Q: What is the starting design, and how does it sit on its target?

A: It is a nanobody against an alanine racemase N-terminal domain-containing protein from Limosilactobacillus reuteri. Every structure here, and every rise or fall in binding, is computed rather than measured.

Target: MDKKHGELPADINWYMIGHLQRNKVKYIANYVTMIQSVDSLKLMNTIEKEGKKHDRIIPILIEVNVGEEESKFGVKPTLQDCMELAEASLQLPHVKLRGLMTSAPYYDDPEKTRPIFRRLRELRDKMNKQNDQLKLDVLSMGMTHDYEIAVEEGSTCVRVGTAIFCPRDYSNRQY

Starting nanobody, numbered sequentially: DVQLQASGGGSVQAGGSLRLSCVASQNLESINFLGWYRQVPGSQRERVALIFVGLIRYAGSVEGRFTISRDNAKNSIYLQMNNLKPEDSAVYYCRAFKGPEYWGQGTQVTVSS

In the binder's CDR2, Phe52 lies against target Val151, Ser155, Thr156 and Val158, and Leu55 against Tyr147 and Phe165. From the framework, Tyr37 hydrogen-bonds to target Glu152, and Arg47 forms salt bridges with Glu148 and Glu152. This design is the first baseline.

Q: What happens with binder Phe33 to Leu, Leu55 to Asp and Phe97 to Ile?

A: Computed binding goes down sharply, and no reliable pose emerges. Phe33 in CDR1 and Phe97 in CDR3 give up rings that meet target Val151 and Gly154. Asp55 would put a charge beside two aromatic target residues, a plausible cost, though the changes cannot be separated.

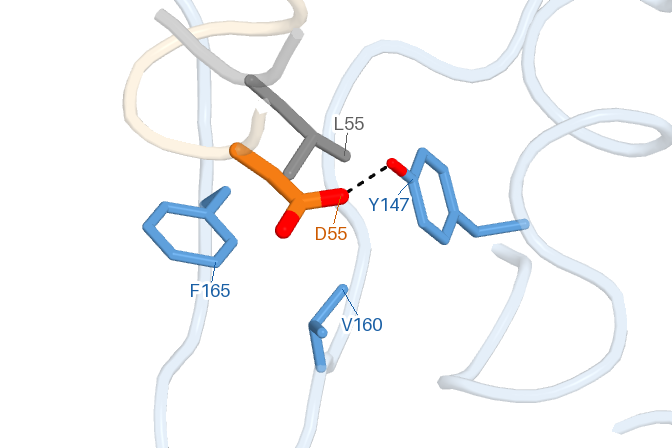
Leu55 to Asp near target Tyr147, Val160 and Phe165, with the old side chain gray, the new one orange and target residues blue. These views use one predicted model apiece and draw its polar contacts as dashes; the description keeps to bonds found in a majority of the models.

Q: And Asn32 to Asp, Phe52 to Leu, Leu55 to Val and Phe97 to Leu?

A: Computed binding goes far down, leaving the placement uncertain. Asn32 only grazes the target in the baseline, whereas Phe52 and Leu55 cover a largely nonpolar patch. Shrinking both may leave it poorly filled.

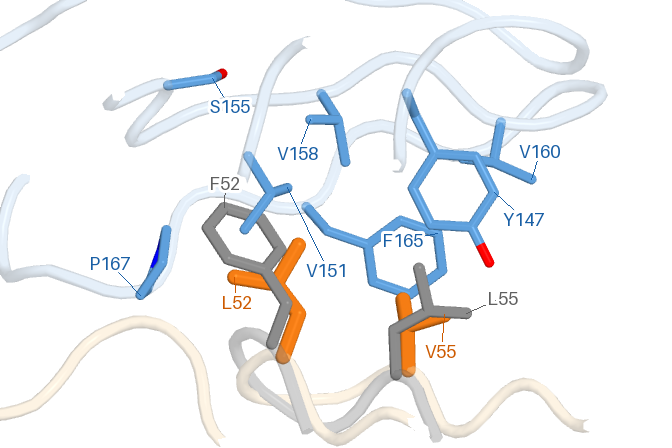
Phe52 to Leu and Leu55 to Val, with target Tyr147, Val151, Val158 and Phe165.

Q: What about Ile31 to Phe, Gly54 to Glu and Arg57 to Ser?

A: Computed binding goes up, and all three enter the baseline. In CDR2, Ser57 hydrogen-bonds to target Glu148 where arginine bonded to Tyr147, and Glu54 adds contact with Phe165, presumably through its carbon stem. Position 31 makes no lasting contact either way.

Binder Leu55 also reaches target Val160, and Asn32 settles against Pro167. Arg47 loses its bridge to Glu148, and Arg95 in CDR3 its hydrogen bond to the Glu152 backbone. The new CDR2 contacts may outweigh those losses.

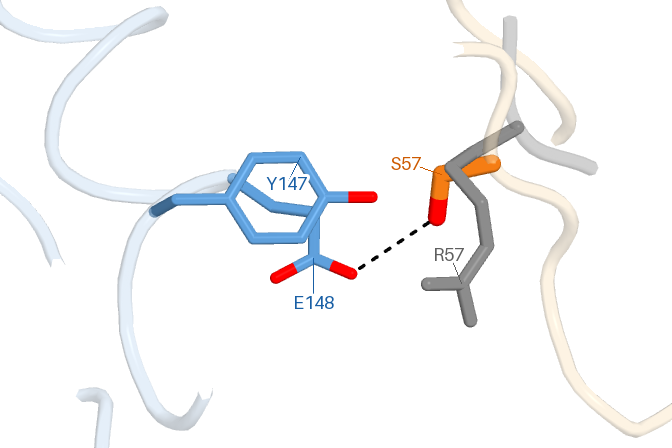
Arg57 to Ser beside target Tyr147 and Glu148.

Q: How do Phe33 to Tyr, Leu55 to Met, Ser57 to Asp and Arg95 to Lys fare?

A: They send computed binding steeply down, without a dependable pose. Asp57 would replace a hydrogen-bond partner of target Glu148 with a like charge. Repulsion is one possible cause among four changes.

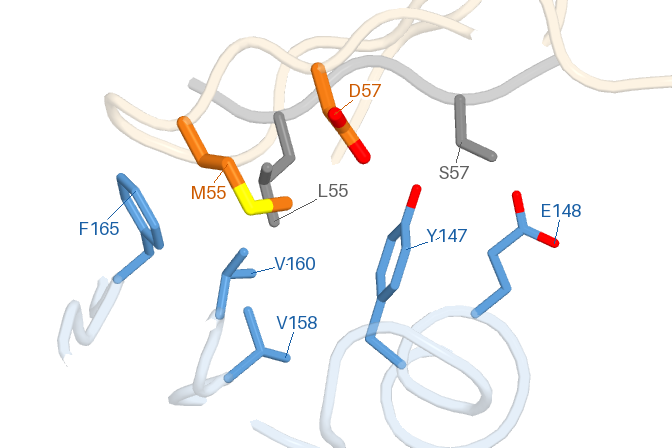
Leu55 to Met and Ser57 to Asp, with target Tyr147, Glu148, Val160 and Phe165.

Q: Suppose Phe52 goes to Tyr and Leu55 to Gly?

A: Computed binding goes down heavily, and the docking is unresolved. Glycine removes the side chain touching target Tyr147, Val160 and Phe165, while tyrosine adds a hydroxyl that may lack room or a partner near Val151 and Val158.

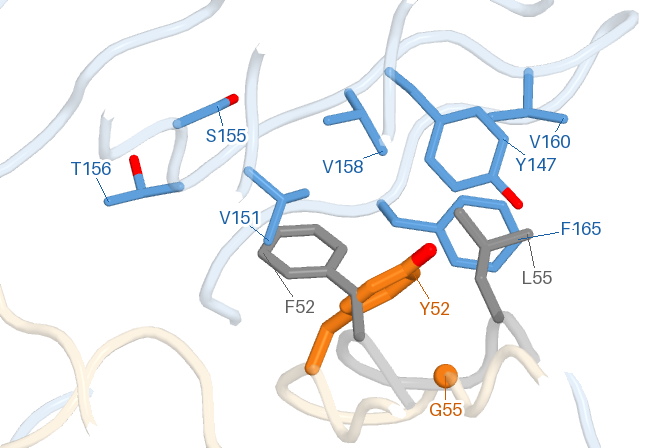
Phe52 to Tyr and Leu55 to Gly, with target Tyr147, Val151, Val158 and Phe165.

Q: What of Asn32 to Trp, Leu50 to His, Phe52 to Tyr and Arg95 to Trp?

A: Down goes computed binding, by a wide margin. Tyr52 recurs, histidine replaces the CDR2 leucine resting against target Glu148, and two bulky tryptophans arrive. Crowding is conceivable, but there is no trustworthy pose to confirm it.

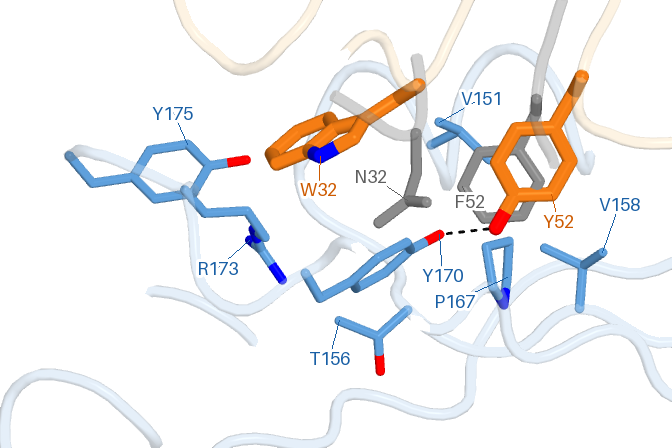
Phe52 to Tyr and Asn32 to Trp, with target Val151, Thr156, Val158 and Pro167.

Q: And Val53 to Met, Leu55 to Ile, Ile56 to Val and Ser57 to Tyr?

A: Computed binding goes down a long way, with no settled placement. Ile56 hardly meets the target, but the other three all make contact. Methionine adds length by target Pro167, isoleucine branches closer to the backbone than leucine, and tyrosine is far larger than serine. Any could disturb CDR2's fit.

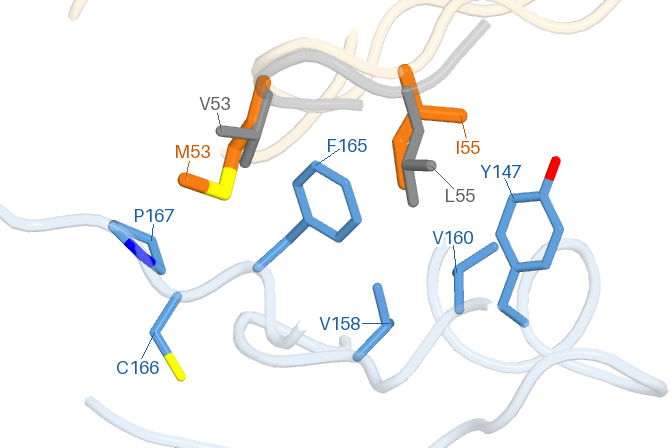
Leu55 to Ile and Val53 to Met, with target Tyr147, Val160, Phe165 and Pro167.

Q: What do Leu50 to Tyr, Glu54 to Val and Ser57 to His do?

A: Computed binding goes down severely, and the pose is in doubt. Binder positions 50 and 57 both face target Glu148, so two rings may overfill that space. Valine also shortens the side chain reaching Phe165.

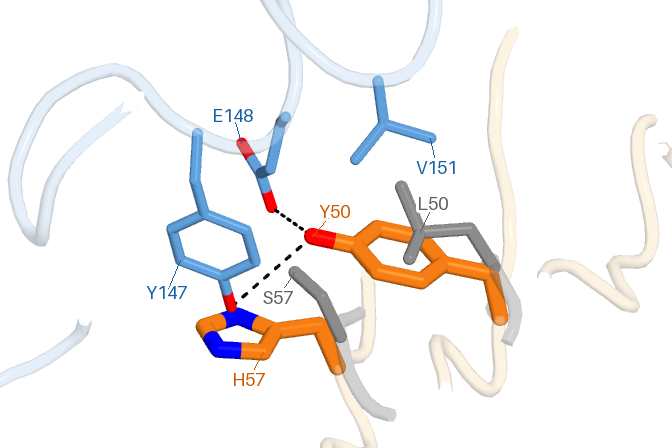
Leu50 to Tyr and Ser57 to His, with target Tyr147, Glu148 and Val151.

Q: How about Asn32 to Trp, Glu54 to Ile and Ile56 to Leu?

A: Computed binding goes down. Trp32 keeps target Pro167 and adds Thr156, Ile54 still meets Phe165, and Leu56, like isoleucine, just brushes Tyr147. Binder Arg95 even regains its hydrogen bond, so the contacts do not explain the decline.

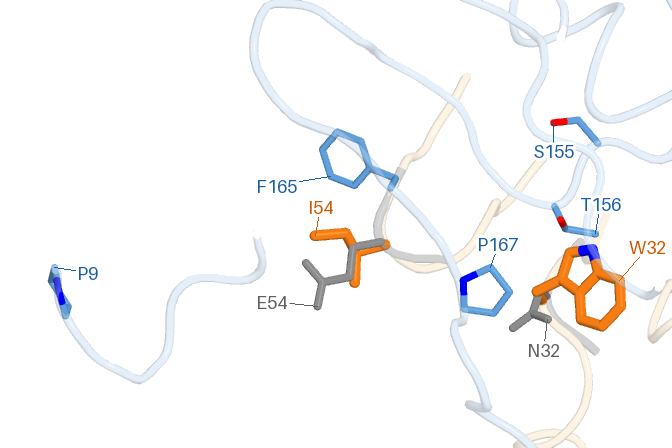
Glu54 to Ile and Asn32 to Trp, with target Thr156, Phe165 and Pro167.

Q: And Asn32 to Pro with Leu55 to Pro?

A: That pair takes computed binding far down. Both prolines keep their predecessors' partners, and binder Phe33 gains target Glu152, but the pose shifts. Proline restricts the backbone and lacks an amide hydrogen, so it may distort these loops.

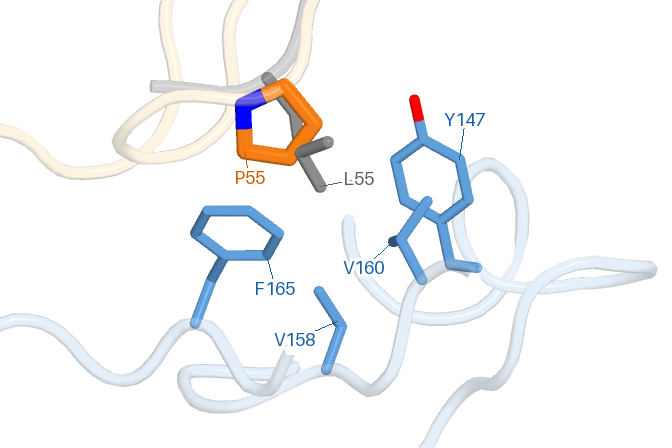
Leu55 to Pro beside target Tyr147, Val158, Val160 and Phe165.

Q: What follows from Phe33 to Ile, Phe52 to Leu and Glu54 to Ser?

A: Computed binding goes down greatly, with no credible docking. Two rings against target Val151 disappear, and serine may fall short of Phe165. Leu52 also appeared in an earlier steep fall, which suggests that ring matters without proving it.

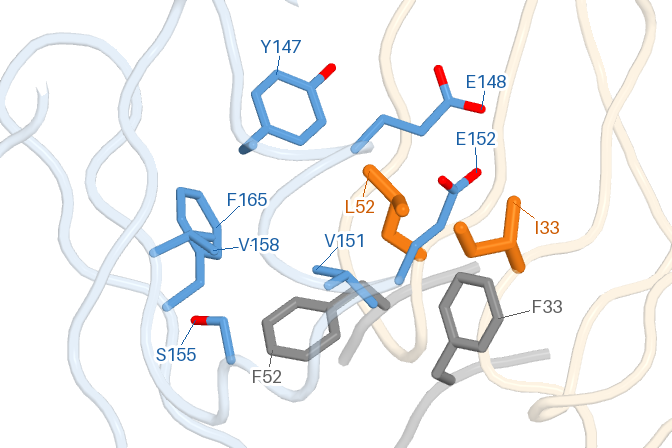
Phe52 to Leu and Phe33 to Ile, with target Val151, Ser155 and Val158.

Q: What about Leu55 to Val with Arg95 to Lys?

A: Computed binding goes well down, a large loss. Val55 keeps target Tyr147 and Phe165 but loses Val160, while binder Ser57 picks up Tyr147. Lys95, like arginine, only skims Glu152. Valine's shorter reach is the likelier cause, although it is not isolated.

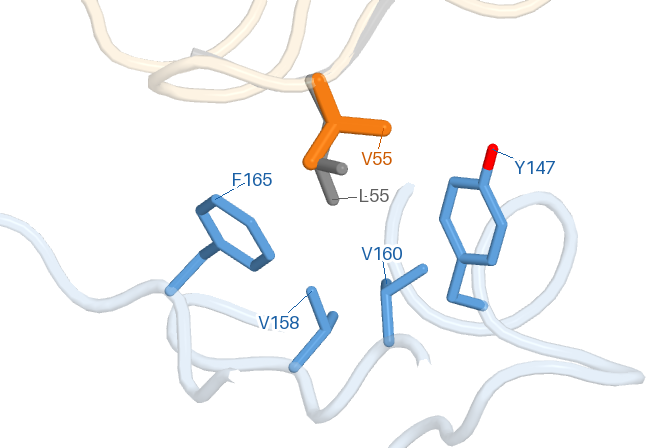
Leu55 to Val among target Tyr147, Val158, Val160 and Phe165.

Q: And Glu29 to Leu with Val53 to Ala?

A: With these, computed binding goes up, and both join the baseline. Position 29 in CDR1 has no stable contact before or after. Ala53 still touches target Pro167, which binder Phe52 now reaches as Asn32 lets go. Leu50 moves from target Glu148 to Val151, and Phe33 adds Glu152. The smaller alanine may let CDR2 settle closer, though Leu29 could contribute indirectly.

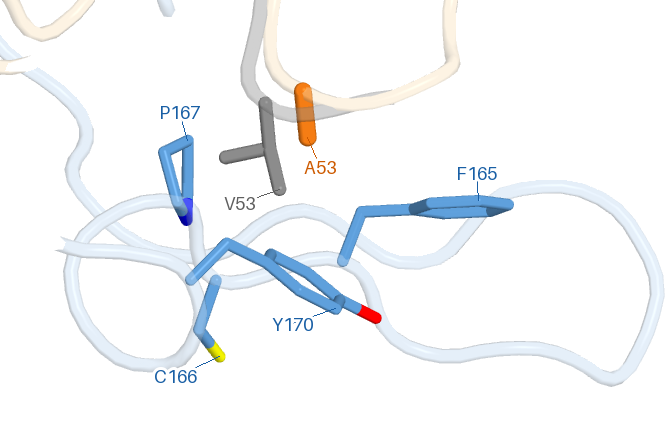
Val53 to Ala near target Phe165, Cys166 and Pro167.

Q: What comes of Leu50 to Pro and Ser57 to Tyr?

A: Computed binding goes down drastically, and no convincing pose is found. Proline could disrupt the strand leading into CDR2 and its contact with target Val151. Tyrosine may be too long to reproduce serine's bond to Glu148.

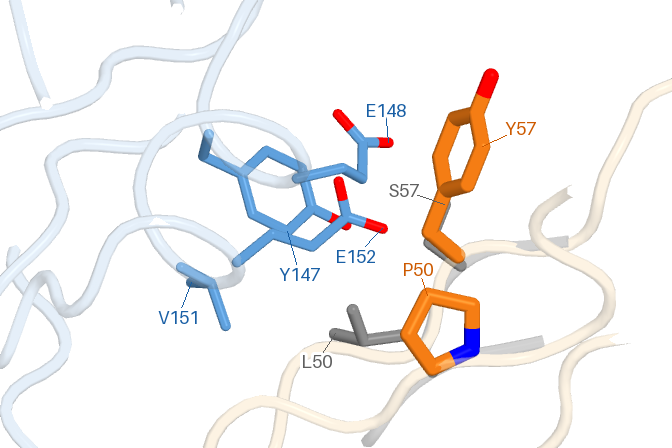
Ser57 to Tyr and Leu50 to Pro, laid onto the earlier design's pose, with target Tyr147, Glu148 and Val151.

Q: And Ser30 to Thr, Phe33 to Ala, Leu34 to Met and Glu101 to Ser?

A: This step moves computed binding up, and all four are kept. Only position 33 has steady target contact beforehand, against Val151 and Glu152, and alanine merely brushes Val151. Binder Leu50 regains target Glu148, Ala53 adds Phe165, and Phe97 trades Gly154 for Glu152. Removing the ring may free space for its neighbours, which Leu, Ile and Tyr at 33 would do less or not at all, but no change here is tested alone.

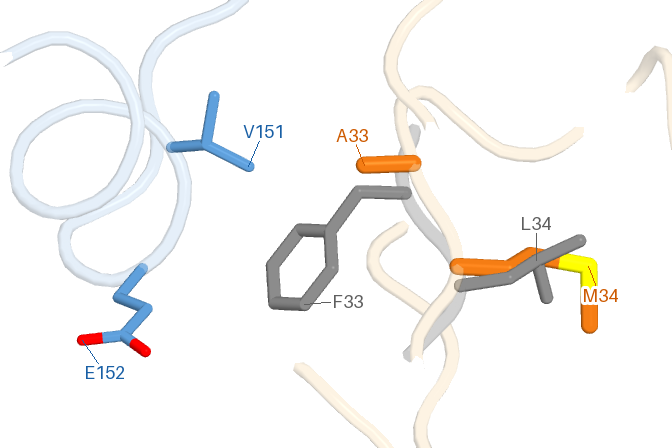
Phe33 to Ala and Leu34 to Met, with target Val151 and Glu152.

Q: Which design is best overall?

A: The one from that step. Its computed binding is far above the start's, and its interface is confidently predicted. It carries Leu29, Thr30, Phe31, Ala33, Met34, Ala53, Glu54, Ser57 and Ser101.

Final sequence: DVQLQASGGGSVQAGGSLRLSCVASQNLLTFNAMGWYRQVPGSQRERVALIFAELISYAGSVEGRFTISRDNAKNSIYLQMNNLKPEDSAVYYCRAFKGPSYWGQGTQVTVSS

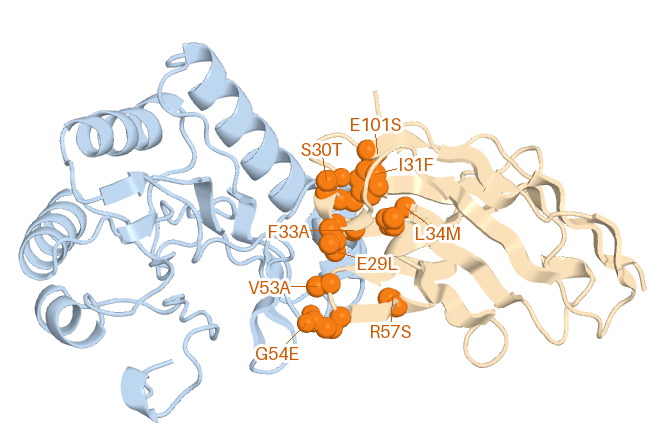
The whole final complex, target pale blue and binder pale orange, with side chains that differ from the start as orange spheres.

Q: What does this target want from a binder?

A: The predictions favor a closely fitted CDR2. Binder Phe52 spreads its ring over target Val151, Thr156, Val158, Phe165 and Pro167, while Leu55 spans Tyr147, Val160 and Phe165. Every variant replacing either fared much worse, though always alongside other changes.

Around them, the favored binder has Leu50 against target Glu148 and Val151, Glu54 against Phe165, alanines at 33 and 53, and a small hydrogen-bond donor, Ser57, for Glu148. Target Glu152 takes a hydrogen bond from Tyr37, a salt bridge from Arg47 and contact from Phe97. Arg47 also sits near the like charge of target Arg114, a possible liability.

The predictions argue against rings at binder positions 50 and 57, acids at 55 and 57, prolines at 50 and 55, and shortening Leu55.